# Side-chain preferences of a minibinder against an Rrf2 family regulator

## Sequences and binding site

The target was an Rrf2 family transcriptional regulator from Christensenella hongkongensis: MRFQLKTDYALRILIYMSEKKNGQIREGNHLKITTSELADNLKISQIYMMKILRDLKDAKIVYSIQGSLGGYSLYKDAEDITVYDVVESVEGKIEIFTCRYGERAQRTQLECPYTCAENCRIYTALEKMEQNVINDLKKLTVADLCGANTGRKQELQVR

The starting design was a 64-residue minibinder: MPVRDDPDPEAKRRIADAAFVVDDFLDRGNPTAEERARGHEIMDALVDLGARLYEAAVARERAQ

The site was mostly helical. The target presented the nonpolar side chains of I47, Y48 and M50, followed along its chain by the positively charged K51, R54 and K57. Target S68 and L69 also formed part of the surface.

The binder covered this surface with two helices, preceded by an N-terminal loop. Helix 1 ran from target I47 past M50 to R54 and K57, while helix 2 lay against target I47, Y48, M50, K51, R54 and D58. All structures and outcomes reported here were computed from a structural model, and though plausible, none was verified by measurement. Each round made one edit to the working design, meaning the best variant up to that point, and was judged against it.

## The binder helices around target M50 and R54

Round 1 tested D27Y in binder helix 1, where the aspartate formed salt bridges with target R54 and K57. Predicted affinity was lower, and the starting sequence remained the working design. The model could not place the variant on the target with confidence, so no new contacts could be assigned. Tyrosine is bulky and neutral, and it probably made an inferior partner for the positive charges that the aspartate had met.

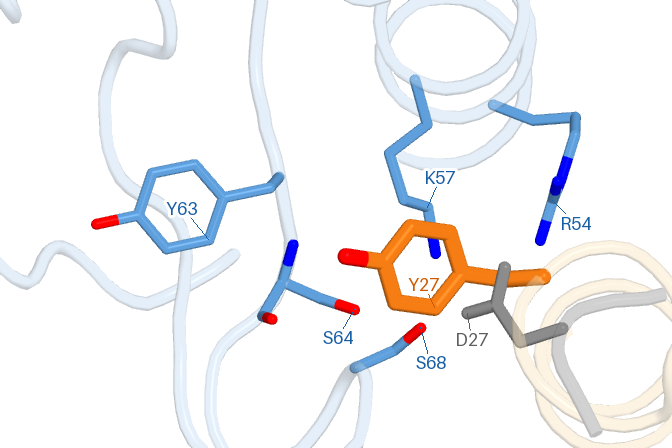
The D27Y variant is laid onto the earlier design's pose, with the old side chain in gray, the new one in orange, and target R54, K57, Y63, S64 and S68 in blue. Here and below, any dashes link polar atoms that lie close in one sampled model; a bond that most other predictions lack is treated as absent in the text.

In round 2, A19L lengthened a helix 1 side chain that rested against target M50. The variant was predicted to bind more tightly and became the working design. L19 touched target I47 as well as M50. In helix 2, binder M43 shifted from target M50 to R54, and binder L46 lost contact with target I47. Leucine likely covered nonpolar surface that the methyl group of alanine was too short to reach.

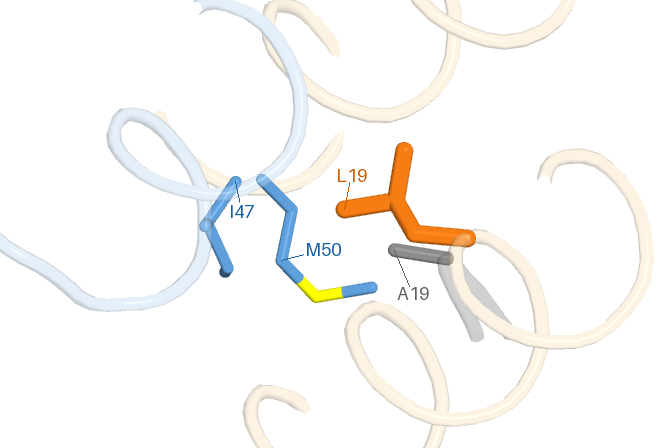
The A19L edit is shown with target I47 and M50.

Round 3 introduced H40E in helix 2. The histidine was hydrogen-bonded to target K51 and D58 and lay against target R54. The calculation disfavored the edit, and H40 was kept. No reliable bound arrangement emerged. Although glutamate might seem suited to the nearby lysine and arginine, it would also bring a negative charge close to target D58 and remove the ring that covered R54, either of which could account for the loss.

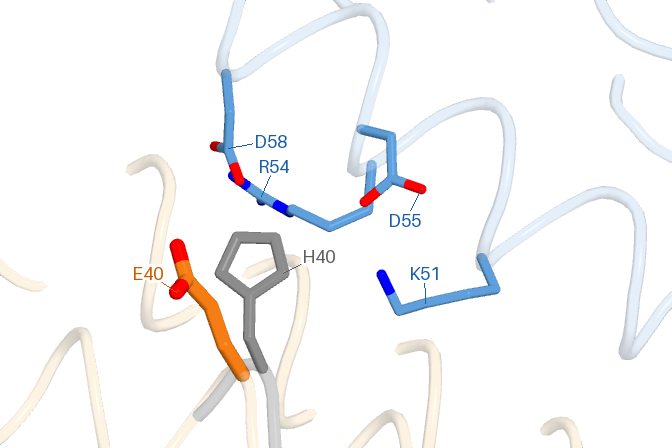
The H40E edit is shown with target K51, R54, D55 and D58.

The edit in round 4 was M43Q, at a helix 2 position that now contacted target K51 and R54. This variant was a much poorer predicted binder and was set aside. Its position on the target was uncertain. Lysine and arginine carry their charges at the ends of hydrocarbon stems, against which a flexible, nonpolar methionine can settle. Glutamine has a similar length, but its amide was probably costly to withdraw from water.

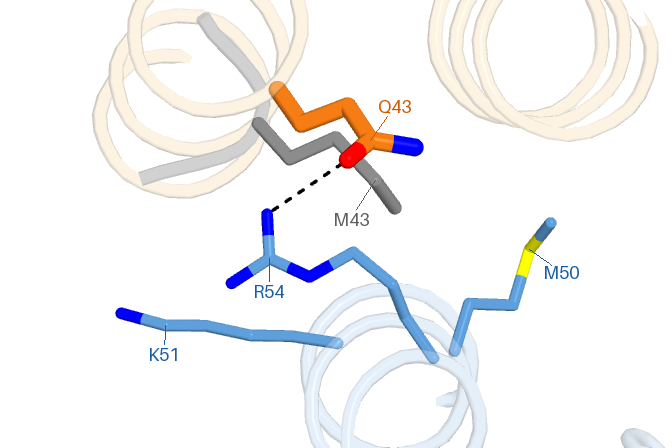
Target M50, K51 and R54 are drawn around the M43Q edit.

Round 5 returned to helix 1 with L19K, replacing the leucine that touched target I47 and M50. Predicted affinity was far lower, so L19 stayed. The model gave no dependable complex. Taken with the alanine and leucine results, this suggested that extra length helped at position 19 only if it was nonpolar, since neither target side chain could compensate for a buried charge.

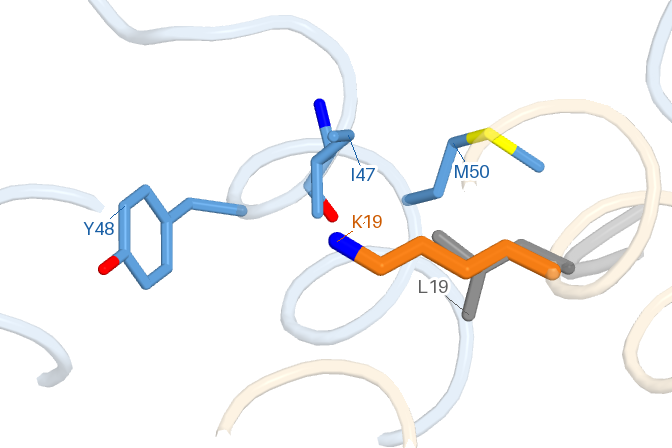
The L19K variant is superimposed on the earlier design's pose beside target I47, Y48 and M50.

In round 6, M43T put threonine in place of the binder methionine lying along target K51 and R54. It came out behind in the prediction and was not carried forward. Its contacts could not be established. Threonine is short, branched and partly polar, so it probably could not span the distance to the stems of those target residues.

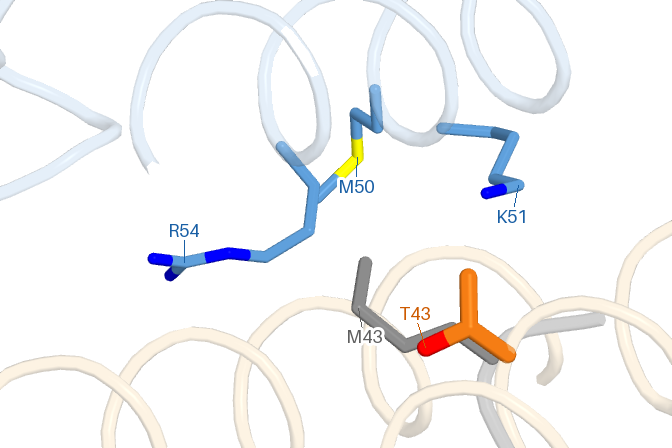
The M43T edit is shown with target M50, K51 and R54.

## The ends of helix 1 and the preceding loop

Round 7 examined I15K, toward the start of helix 1, where the binder isoleucine met target I47. The variant was predicted to bind much more weakly, and I15 was retained. No well-defined binding mode was found. As at position 19, the likely cause was the replacement of a hydrophobic contact with a charged group that is more stable in water.

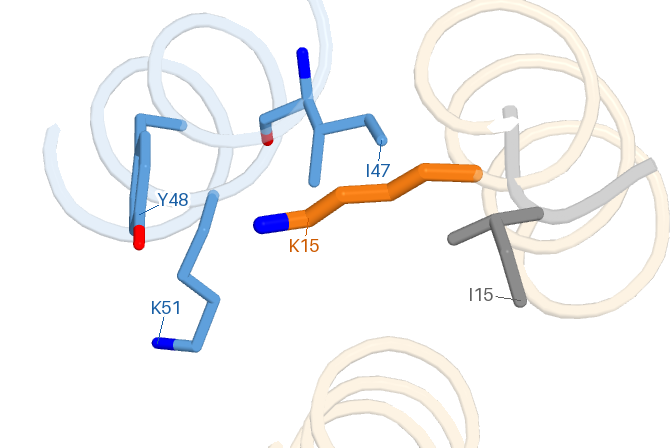
The I15K variant is laid onto the earlier design's pose near target I47, Y48 and K51.

Round 8 made the edit D27E. In the working design, this aspartate paired with target R54 and K57 and also formed a hydrogen bond with target S64. Glutamate gave a poorer predicted binder and was dropped. The variant could not be positioned reliably. Because the charge was unchanged, the result pointed to geometry: an extra methylene group may have carried the carboxylate past its best position while adding flexibility.

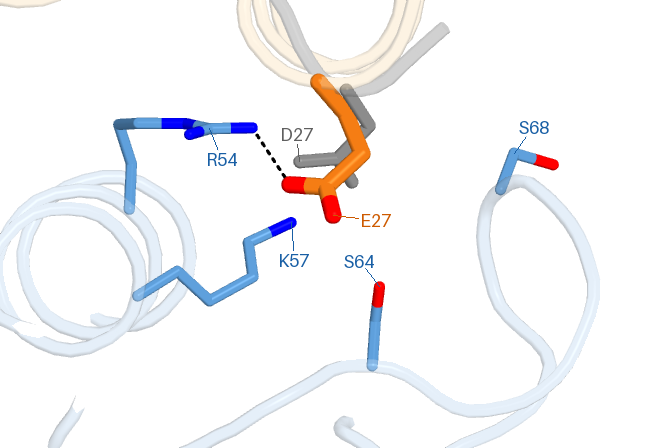
Target R54, K57, S64 and S68 are drawn around the D27E edit.

In round 9, R4Q altered a residue of the binder's N-terminal loop that had no persistent contact with the target. Predicted affinity was essentially unchanged, and the working design kept R4. The glutamine found no lasting partner either, which suggested that this side chain contributed little to the interface.

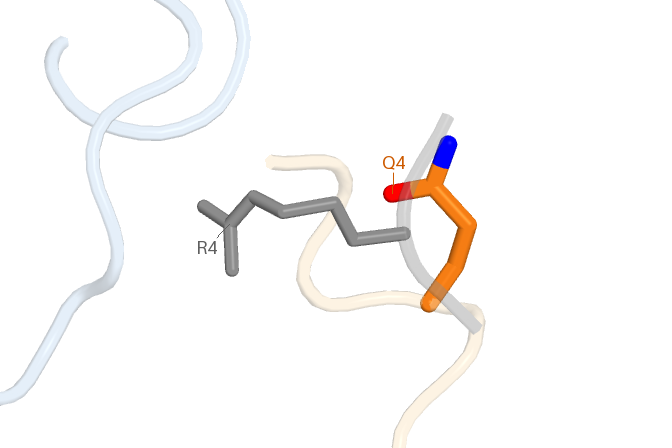
The R4Q edit is shown with the old binder laid onto the new pose and no target residue near enough to draw.

Round 10 tested D27N, exchanging the binder carboxylate that engaged target R54, K57 and S64 for an amide. The calculation strongly disfavored it, and D27 remained. The model did not settle on a trustworthy complex. Asparagine has nearly the shape of aspartate but cannot form salt bridges. Alongside D27E, this implied that the position depended on both negative charge and short reach.

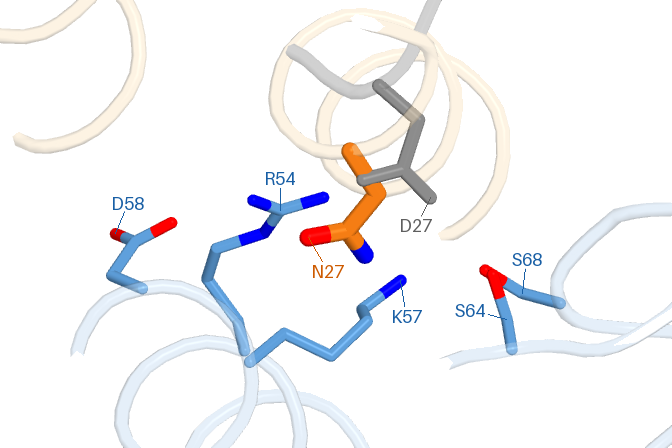
The D27N variant is superimposed on the earlier design's pose with target R54, K57, D58, S64 and S68.

## The target helix from Q46 to K57

Round 11 placed an acid in helix 2 through M43E, where methionine contacted target K51 and R54. The variant came out far behind in the prediction and was discarded. There was no reliable structure from which to read contacts. Opposite charges were evidently not enough, perhaps because position 43 faced the hydrocarbon portions of those residues more than their charged tips.

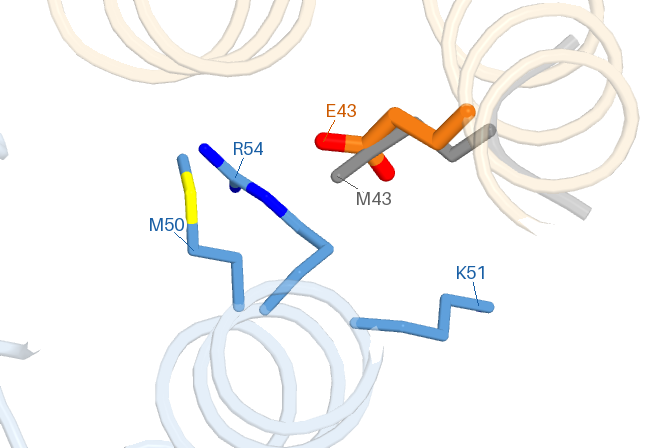
The M43E edit is shown with target M50, K51 and R54.

In round 12, A16L enlarged a helix 1 alanine that only grazed target M50. Predicted affinity was much higher, and the edit joined A19L in the working design. L16 lay against target Q46 and I47, and binder D23 gained a contact with target M50. The leucine probably filled unused space at the interface, extending the nonpolar cover that binder I15 and L19 already gave to target I47.

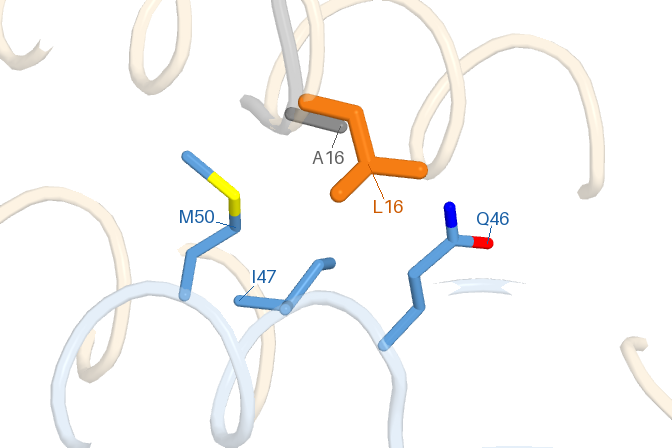
Target Q46, I47 and M50 are drawn around the A16L edit.

Round 13 applied L26W to a helix 1 leucine that leaned on target R54. The variant was predicted to bind far more weakly, so L26 was kept. Tryptophan still touched target R54, but binder H40 lost both its contact with that arginine and its hydrogen bond to target D58. The large ring appeared to disturb the neighboring histidine without gaining a new partner of its own.

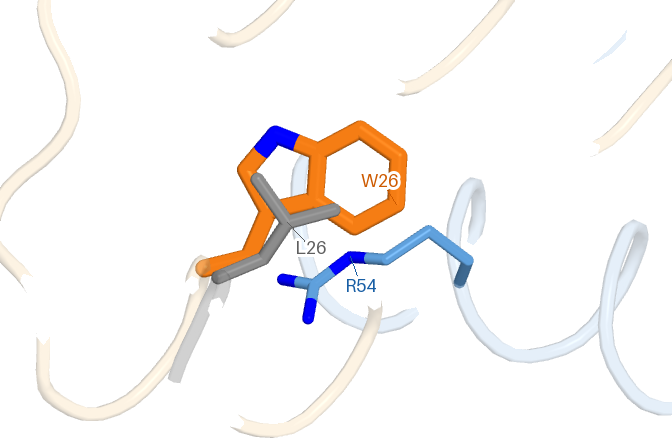
The L26W edit is shown beside target R54.

Round 14 tested D27W, again replacing the binder aspartate linked to target R54, K57 and S64. Predicted affinity was lower, and the edit was not retained. W27 lay against target K57 and Y63 and kept a hydrogen bond to S64. Elsewhere, binder R28 reached target Q66, while target R54 gained a backbone hydrogen bond with binder H40 and a salt bridge with binder D44. The same arginine lost its salt bridge and backbone hydrogen bond with binder D23, as well as its contact with binder L26.

Target R54 had thus traded partners in helix 1 for partners in helix 2, and the new contacts apparently did not repay the loss. Aspartate outranked every replacement tried at position 27, although the contacts did not explain why the aromatic residues cost less than asparagine.

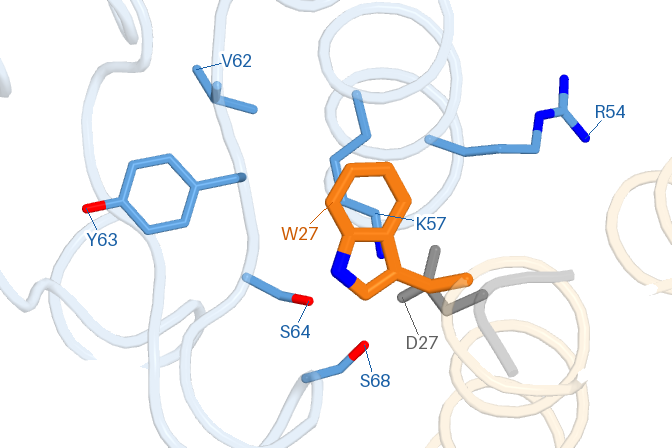
The D27W edit is shown with target R54, K57, V62, Y63, S64 and S68.

In round 15, M43R substituted arginine for the binder methionine next to target K51 and R54. This was a far poorer predicted binder, and M43 stayed. Its placement on the target was unresolved. Repulsion between positive charges may have contributed, but glutamine, threonine and glutamate had also lost ground here. The simplest reading of the series was a need for a long, nonpolar side chain.

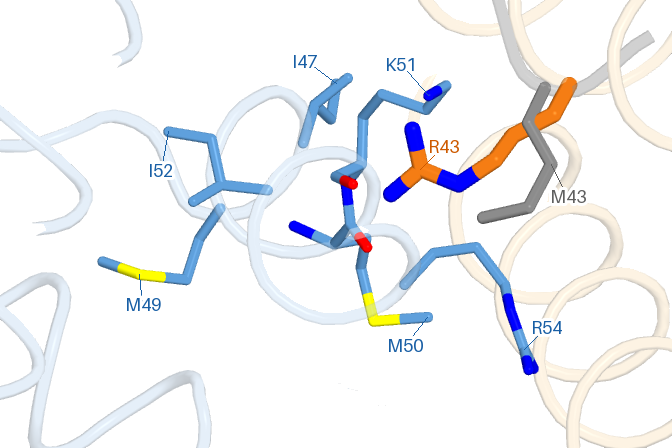
The M43R variant is laid onto the earlier design's pose with target I47, M49, M50, K51, I52 and R54.

## The binder's N-terminal loop

Round 16 introduced D6P at a loop position that made no sustained contact with the target. The calculation strongly favored the edit, and it entered the working design. P6 rested on target I47. Its neighbor, binder D5, now lay against target S45 and formed hydrogen bonds with that serine and with the backbone of target Q46. Proline restricts backbone motion, so it may have held the loop in a suitable shape while adding a nonpolar contact through its ring.

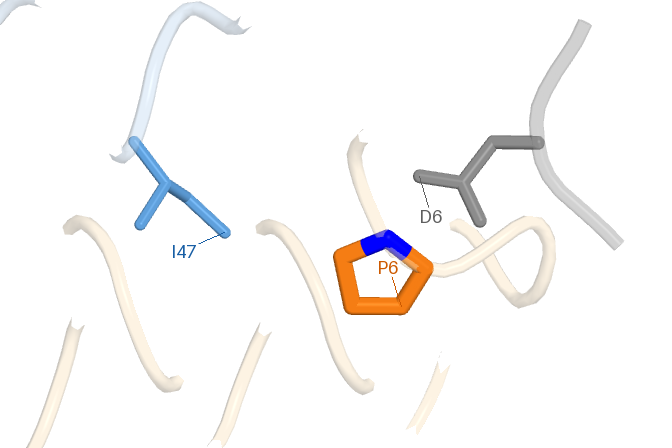
The D6P edit is shown beside target I47, with the old binder laid onto the new pose.

## The complete interface

The best design carried A19L, A16L and D6P, and its predicted affinity was far higher than that of the starting design. Its sequence was: MPVRDPPDPEAKRRILDALFVVDDFLDRGNPTAEERARGHEIMDALVDLGARLYEAAVARERAQ

The model placed this binder on the target with confidence. Target I47 was surrounded by binder D5, P6, I15, L16, L19 and V47, while target R54 was held by binder D23, L26, D27, H40 and M43.

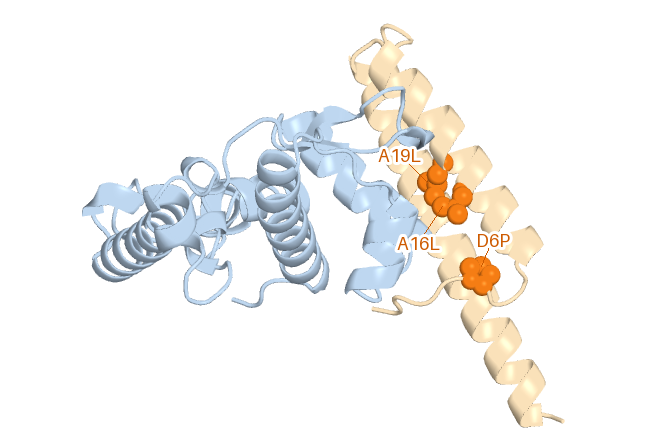
The whole final complex is shown with the target in pale blue, the binder in pale orange, and the side chains that differ from the start as orange spheres.

Around target I47 and M50, the predictions favored substantial nonpolar side chains on the binder: isoleucine at 15 and leucine at 16 and 19. They also favored proline at loop position 6, with binder D5 hydrogen-bonding to the target around S45 and Q46. Near target K51, R54 and K57, they favored a short acid at binder position 27, leucine at 26, histidine at 40 and a long, nonpolar methionine at 43. Binder F20 and V47 supplied further packing, and binder D23 and D44 supplied salt bridges, but these positions were not varied.

The predictions argued against lysine at binder positions 15 and 19, polar or charged residues at 43, glutamate at 40, tryptophan at 26, and changes to the charge or length of D27. Even beside the target's basic residues, adding an acid did not raise predicted affinity. The favored pattern combined close nonpolar cover of target I47 with an undisturbed set of charged and packing contacts around target R54.